# A nanobody on the helical face of a Peptidase M15C domain

The target is a Peptidase M15C domain-containing protein; the sequence shown may be only one domain of it. The binder is a nanobody (VHH) of 118 residues. Both chains are numbered sequentially from their first residue, so the nanobody numbers do not follow an antibody scheme.

Target sequence: MKLSEKQIIFSKNIASLIVYADMIGIDLTFGDAFRSESQILLNFFGYKVVKGGLFGVKLVKHRKLSKTLKSLHAKRLAVDFNFFVNGELTYDKEKLLELGEFWEGLHPDNKWGGFWKFLDTPHFQMNN

Starting nanobody: EVQLQASGGGLVQPGGSLRLSCAASGIIFRFAILSWYRQAPGKQREVVATIIPKDRTTYQDSVEGRFTISRDMAKNTVYLQMNSLKPEDTAVYFCNAVDARGGFAEYWGQGTQVTVSS

Backbone model:
Amino acid sequence: MKLSEKQIIFSKNIASLIVYADMIGIDLTFGDAFRSESQILLNFFGYKVVKGGLFGVKLVKHRKLSKTLKSLHAKRLAVDFNFFVNGELTYDKEKLLELGEFWEGLHPDNKWGGFWKFLDTPHFQMNN
Amino acid sequence: EVQLQASGGGLVQPGGSLRLSCAASGIIFRFAILSWYRQAPGKQREVVATIIPKDRTTYQDSVEGRFTISRDMAKNTVYLQMNSLKPEDTAVYFCNAVDARGGFAEYWGQGTQVTVSS
């Protein structure tokens, strides 16, 4: 299957996820959808860009946010969300479990980060 | 093909009880939004009760405490237990399903008549 064909399926599945979330009382806002190669490198090596310095920006040490240089965000096959239940921000796995199960039931390649050993409840992806 | 078959209607005296059943085929209930609607003569069809994943339920104010929606995933059947029936509950009752895995398509069953009369 071509990457573009997977991206089309992924986009349609995200639309279904958003509608389903609303139906079951979970409001979503987008976090990261696409992640640039530069951001992948910053996350892996533990750096961030901040304002300051002679040229108005500088690179500073930060905690590592990723253990891989490969990211499905770079292929537009992953998206992060923020979640609100009764108006309150939440990342609780238990409150989001139904949404994650819905996502993984839409397609055999769909994975929700809430089922991982390294818990990542904002993260929804389609494996490549 | 999705098919919904409602049954269990009838004539009952005020204060009586009925249990409606709606058997479904062609849909998986785990991801379905299941509702009972009713339509009295000359009135708009209105939602009575809804059950969603994790068996979370909502009810129209006029039936809350008297009606209970439930489902049996093994039998692919949704129920409406109607207690303390009143003449204003007289209507044709319809089951409704929204199949979130099937593009949120909506399906209706045939109606079953409920009549509450002395």

Every structure here, and every gain, loss or tie, is a computed estimate and not a laboratory measurement.

## The site

The nanobody sits on helical parts of the target, in two stretches of its sequence. The first runs from K12 to I24 and offers S16, V19, Y20, M23 and I24. The second runs from E98 to L106 and offers E101, F102 and G105. Much of this surface is greasy or aromatic, with acidic residues (E98, E101) in the second stretch and a basic one (K12) in the first.

All three binder loops take part. In CDR1, R30 pairs its charge with target E101, F31 rests on E101 and F102, and I33 meets M23. In CDR2, I52 touches I24, P53 touches Y20, K54 lies against E98, and R56 hydrogen-bonds to the backbone of I24. In CDR3, A100 touches Y20 and F102, R101 hydrogen-bonds to the backbone of G105, and F104 lies against S16, V19, Y20 and M23.

## F104L

With F104L in place, the target is predicted to be engaged less well than by the working design, here the starting nanobody. F104, in CDR3, rests on target S16, V19, Y20 and M23. The model finds no reliable placement for L104, so its contacts cannot be read. Leucine is greasy but smaller and has no aromatic ring, which may be what this patch misses. F104 stays.

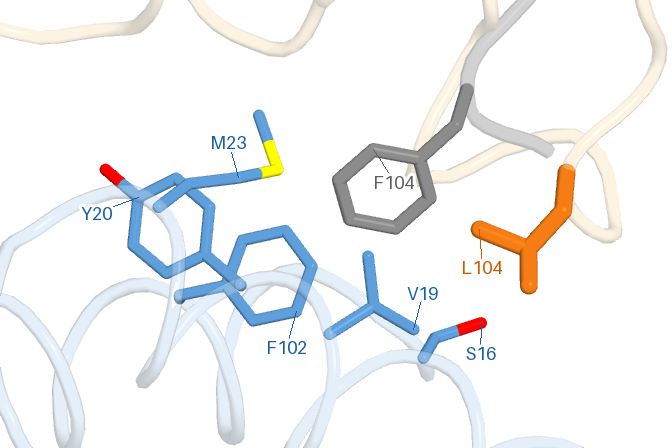
Close-up of F104L, with the old side chain in gray, the new one in orange and target residues S16, V19, Y20, M23 and F102 in blue. The close-ups each come from a single predicted structure, whose polar contacts are dashed; the discussion ignores those that don't recur across predictions.

## G103R

The G103R mutant, set against the working design, is a stronger binder of the target by prediction. G103, next to F104 in CDR3, has no lasting contact with the target. R103 lies against target K12, although both carry positive charge. Elsewhere, I52 loses its contact with I24. The gain probably comes from the added bulk touching the target, in spite of the like charges. R103 is carried forward.

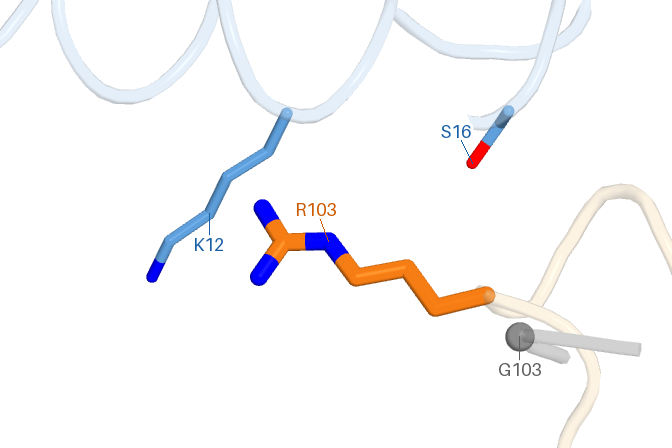
Close-up of G103R, with target residues K12 and S16.

## I28G

The I28G substitution is predicted to help binding. Position 28 is in CDR1, and neither the isoleucine nor the glycine has a steady contact with the target. The one recorded shift is a loss: binder R101 no longer lies against G105. The contacts therefore do not explain the improvement. G28 joins R103 in the working design.

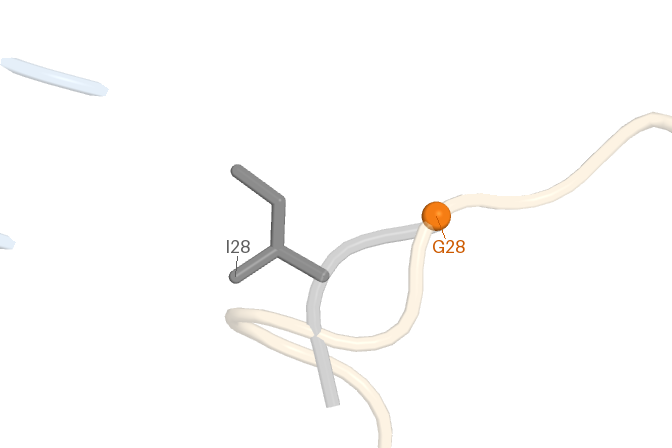
Close-up of I28G, where no target residue is close enough to be drawn.

## A100H + R101Y

One would expect the A100H + R101Y mutant, compared with the working design, to bind the target far more weakly. These neighbors are in CDR3. A100 rests on target F102, while R101 hydrogen-bonds to the backbone of G105 and touches L106. With both changed, neither new side chain has a dependable modelled position. Both substitutions bring in larger rings, which may crowd this part of the site, but the pair cannot show which one does the damage. A100 and R101 are kept.

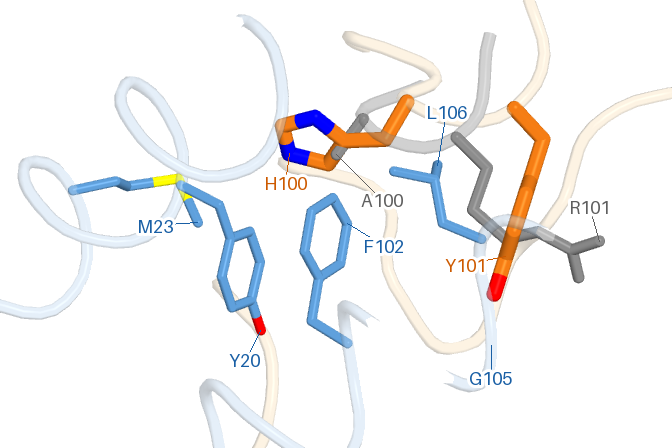
Close-up of A100H + R101Y, laid onto the earlier design's pose, with target residues Y20, M23, F102, G105 and L106.

## A100P

After A100P, the binder likely binds more loosely, according to the prediction. A100 touches target F102; P100 touches both Y20 and F102, and neighboring R101 also gains contact with F102. On contacts alone this looks like an improvement, so they do not explain the loss. Proline is stiffer than alanine, and a strained loop is one possible cause. A100 stays.

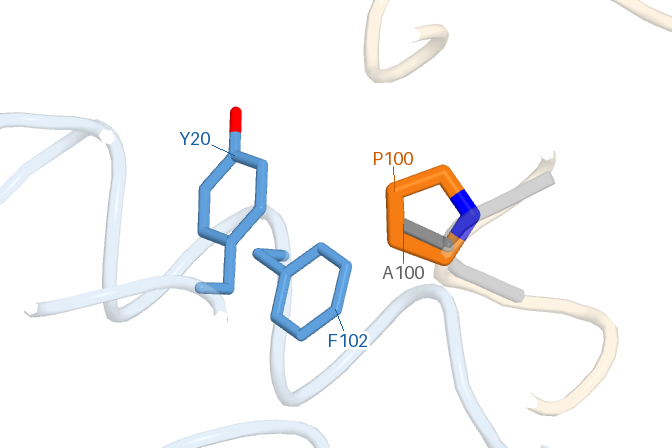
Close-up of A100P, with target residues Y20 and F102.

## F104L, with G28 and R103 present

Predicted binding strength for the F104L mutant seems far lower than for the working design. This is the earlier substitution on a changed background, where F104 rests on target S16, V19 and Y20. Again L104 has no trustworthy placement. The drop is larger than on the starting nanobody, and the same inference holds: leucine does not replace the phenylalanine ring. F104 stays.

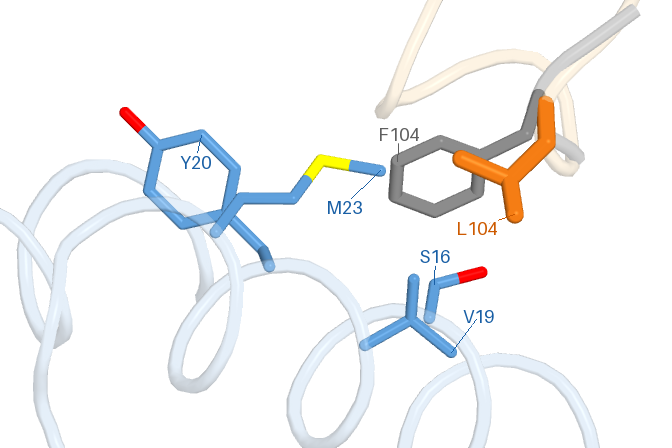
Close-up of F104L on the later background, with target residues S16, V19, Y20 and M23.

## F31E

With F31E in place, the target is predicted to be engaged less well than by the working design. F31, in CDR1, lies on target Y20 and F102, and E31 still reaches both. Around it, R101 gains F102 but loses L106, K54 loses E98, F104 loses Y20, and R103 comes close to the like-charged K12. A likely reason is that a charged side chain suits two aromatic residues less well than a phenylalanine ring does. F31 stays.

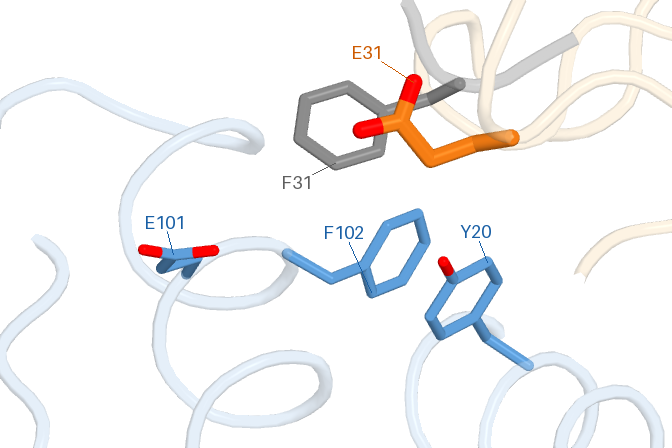
Close-up of F31E, with target residues Y20, E101 and F102.

## R101L

The R101L mutant, set against the working design, is a stronger binder of the target by prediction. R101 hydrogen-bonds to the backbone of target G105 and touches L106. L101 gives up that hydrogen bond and rests on F102, G105 and L106. Nearby, R103 loses a hydrogen bond to N13 and sits close to K12. The gain suggests that a greasy side chain suits F102 and L106 well enough to outweigh the lost polar contacts. L101 is carried forward with G28 and R103.

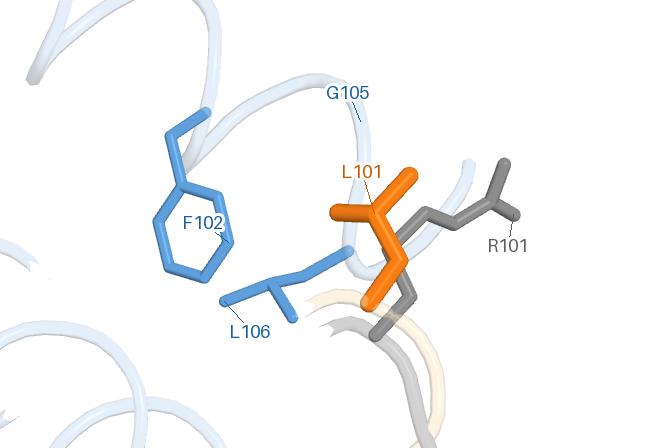
Close-up of R101L, with target residues F102, G105 and L106.

## F104Q

The F104Q substitution is predicted to hurt binding badly. F104 covers target S16, V19 and Y20, whereas Q104 keeps only V19. R30 gains a salt bridge with E98, which does not make up for the loss. Glutamine is polar and has no ring, so it is probably a poor match for this mostly greasy patch. F104 stays.

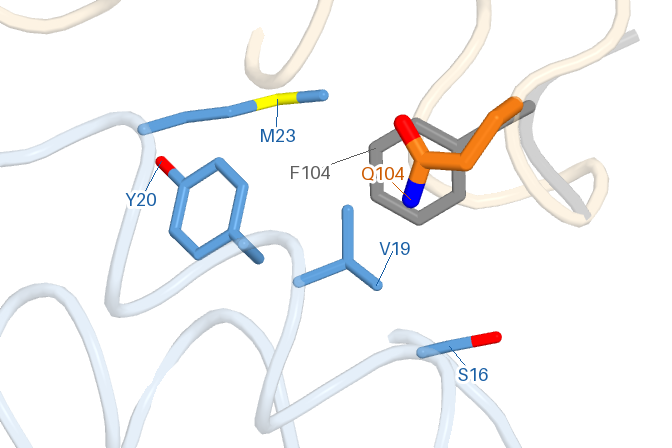
Close-up of F104Q, with target residues S16, V19, Y20 and M23.

## F31R + A100S

One would expect the F31R + A100S mutant, compared with the working design, to bind the target more weakly. R31 still lies on target Y20, E101 and F102, and adds salt bridges with E98 and E101 and a hydrogen bond to the backbone of E98. S100 touches Y20 and F102, as A100 does. R30 also pairs with E98, and R103 trades its closeness to K12 for a hydrogen bond to N13; only R56 loses contact, with I24. The prediction falls despite these gains. Losing the aromatic ring at 31 may matter, but the pair does not separate the two substitutions. F31 and A100 stay.

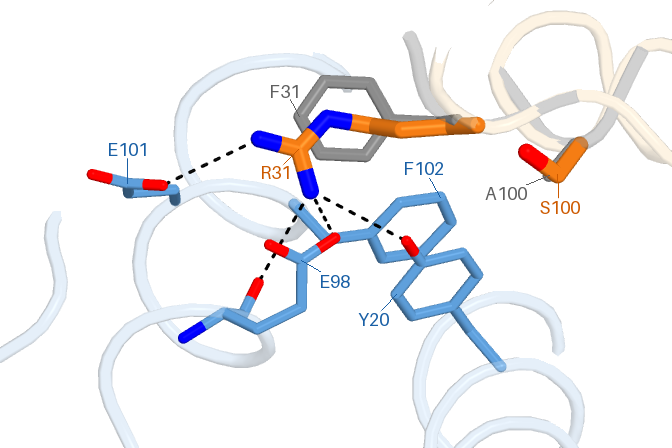
Close-up of F31R + A100S, with target residues Y20, E98, E101 and F102.

## V98I + G102K

After V98I + G102K, the binder likely binds tighter, according to the prediction. Both positions are in CDR3, and neither touches the target steadily before or after the change. The only recorded shift is that R56 loses its contact with I24. The contacts give no reason for the gain, and nothing shows whether one substitution or both bring it. I98 and K102 are carried forward together, with G28, L101 and R103.

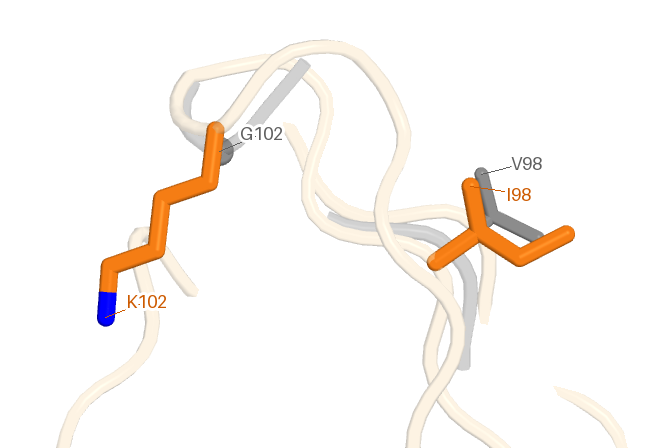
Close-up of V98I + G102K, where no target residue is close enough to be drawn.

## K54R

Predicted binding strength for the K54R mutant seems level with that of the working design. K54, in CDR2, lies against target E98 and forms a salt bridge with it. R54 keeps the salt bridge, touches I24 and hydrogen-bonds to the backbone of I24. Preserving the positive charge opposite E98 may be enough to hold the prediction steady, with the extra contacts adding nothing visible. K54 stays.

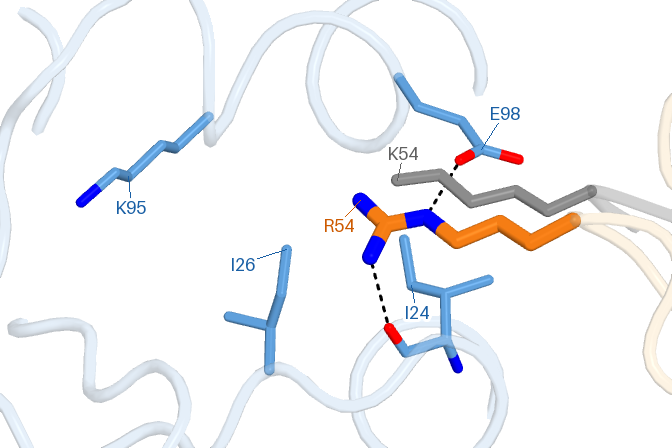
Close-up of K54R, with target residues I24, I26, K95 and E98.

## R56A

With R56A in place, the target is predicted to be engaged as well as by the working design. R56, in CDR2, only grazes target M23 and I24, and A56 does not reach the target steadily. R30 gains a salt bridge with E98. The simplest inference is that so slight a contact is worth little. R56 stays.

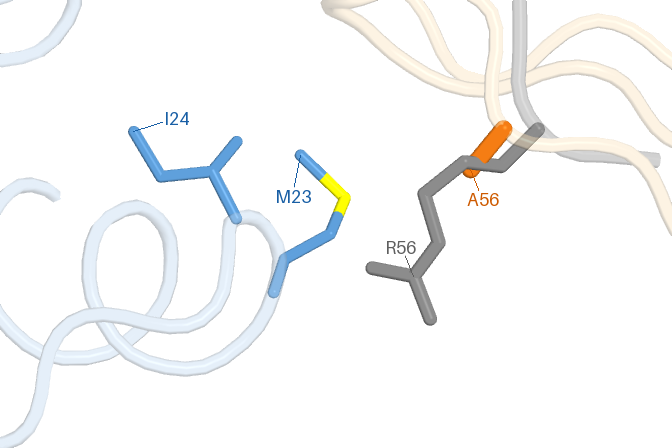
Close-up of R56A, with target residues M23 and I24.

## I52K + K54R

The I52K + K54R mutant, set against the working design, is an equivalent binder of the target by prediction. I52 rests on target M23, and K52 loses that contact. R54 behaves as it does alone, with its salt bridge to E98 and its contacts at I24. Since K54R by itself is also predicted to be level, I52K seems to cost little, at least beside R54. I52 and K54 stay.

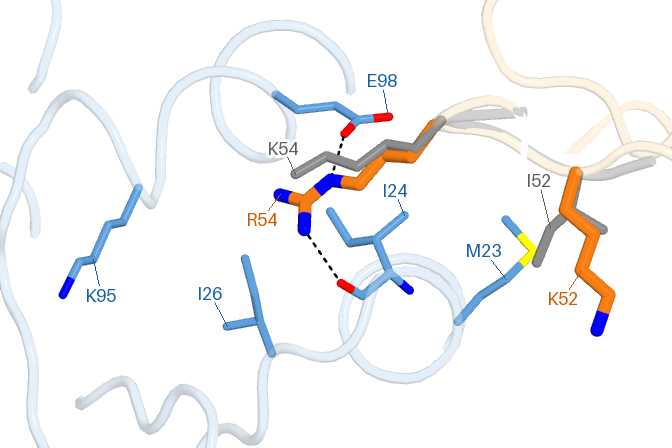
Close-up of I52K + K54R, with target residues M23, I24, I26, K95 and E98.

## L101F

The L101F substitution is predicted to hurt binding. F101 touches the same target residues as L101: F102, G105 and L106. R56 gains contact with I24 and a salt bridge with E98, while P53 loses M23 and A100 loses Y20. The larger ring may fit less comfortably than leucine and disturb its neighbors. L101 stays.

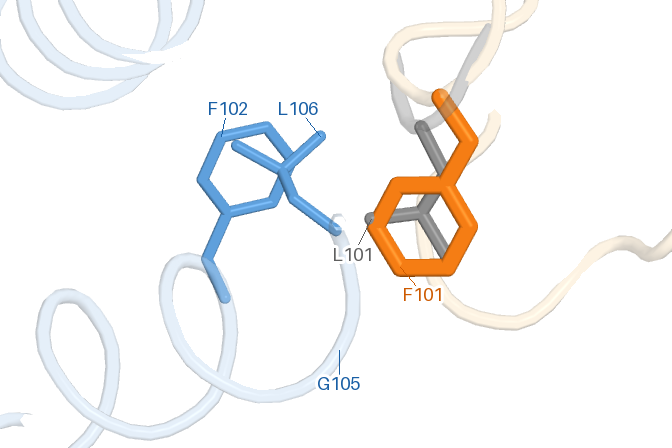
Close-up of L101F, with target residues F102, G105 and L106.

## R56Q

One would expect the R56Q mutant, compared with the working design, to bind the target just as tightly. Q56, like A56, has no steady contact where R56 grazes M23 and I24, and R30 again gains a salt bridge with E98. Neither a small side chain nor a neutral polar one changes the prediction, which fits a minor role for position 56. R56 stays.

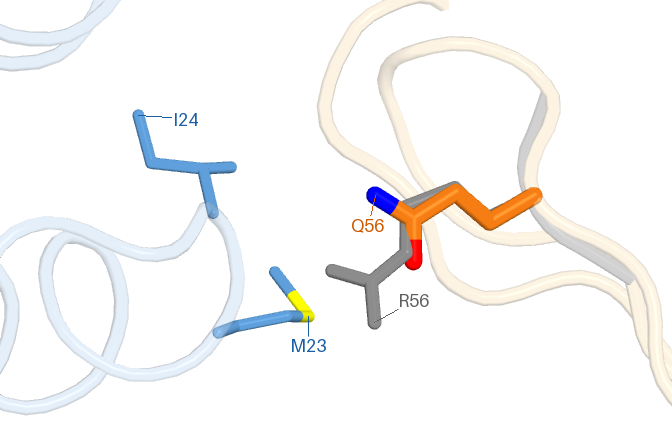
Close-up of R56Q, with target residues M23 and I24.

## A100G

After A100G, the binder likely binds as before, according to the prediction. A100 rests on target Y20 and F102, while G100 has only glancing contact with S16, F102 and L106. Alanine's side chain is a single methyl group, so there may be little to lose by removing it. A100 stays.

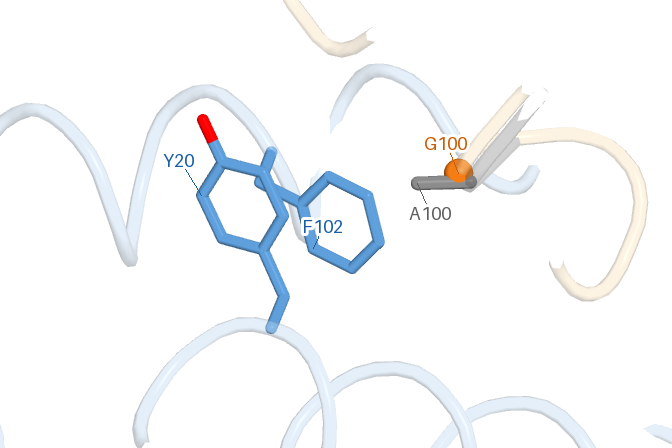
Close-up of A100G, with target residues Y20 and F102.

## The best design

The overall best is the working design that has stood since V98I + G102K. It carries I28G, V98I, R101L, G102K and G103R, and is predicted to bind far better than the starting nanobody. The model is confident of its interface.

Final nanobody: EVQLQASGGGLVQPGGSLRLSCAASGIGFRFAILSWYRQAPGKQREVVATIIPKDRTTYQDSVEGRFTISRDMAKNTVYLQMNSLKPEDTAVYFCNAIDALKRFAEYWGQGTQVTVSS

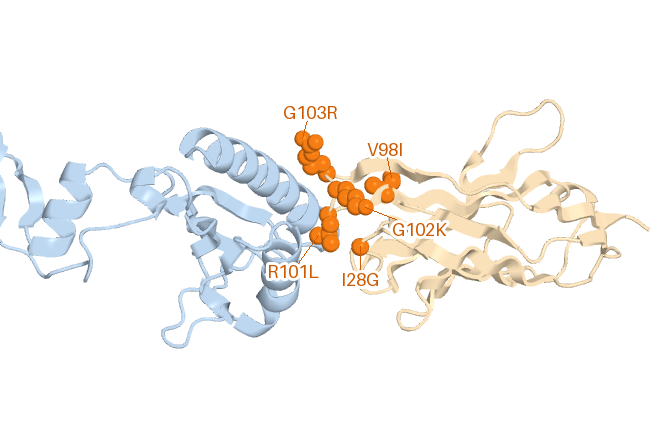
The whole final complex, with the target in pale blue, the binder in pale orange and the side chains that differ from the start as orange spheres.

## What this target wants from a binder

The predictions most clearly favor phenylalanine at binder position 104, against target S16, V19 and Y20. Leucine loses on two backgrounds and glutamine loses heavily, so substitutions that give up the ring are best avoided. Position 31, over Y20 and F102, also appears to want an aromatic side chain. Glutamate is worse there; arginine is worse too, though only seen alongside A100S.

At position 101, the predictions favor leucine against F102, G105 and L106. It does better than arginine, and also better than the bulkier phenylalanine. Position 100 seems to want something small: alanine and glycine come out level, and proline is worse. Serine and histidine appear only in losing pairs, so their own effects are unknown.

Arginine at 103 is favored over glycine, despite the nearby positive charge of K12. At 54, lysine and arginine serve equally well opposite E98; no uncharged side chain is tried, so the need for that charge is an inference. Positions 52 and 56 look tolerant, although I52K is seen only with K54R. R30, I33 and P53 touch the target in the final model but are never varied, so their importance remains open.

Two cautions follow. Added salt bridges and hydrogen bonds do not guarantee a better prediction, as F31R + A100S shows. And some gains come from positions that never touch the target: I28G alone, and V98I with G102K. The predictions favor keeping them, but the contacts do not say why they help.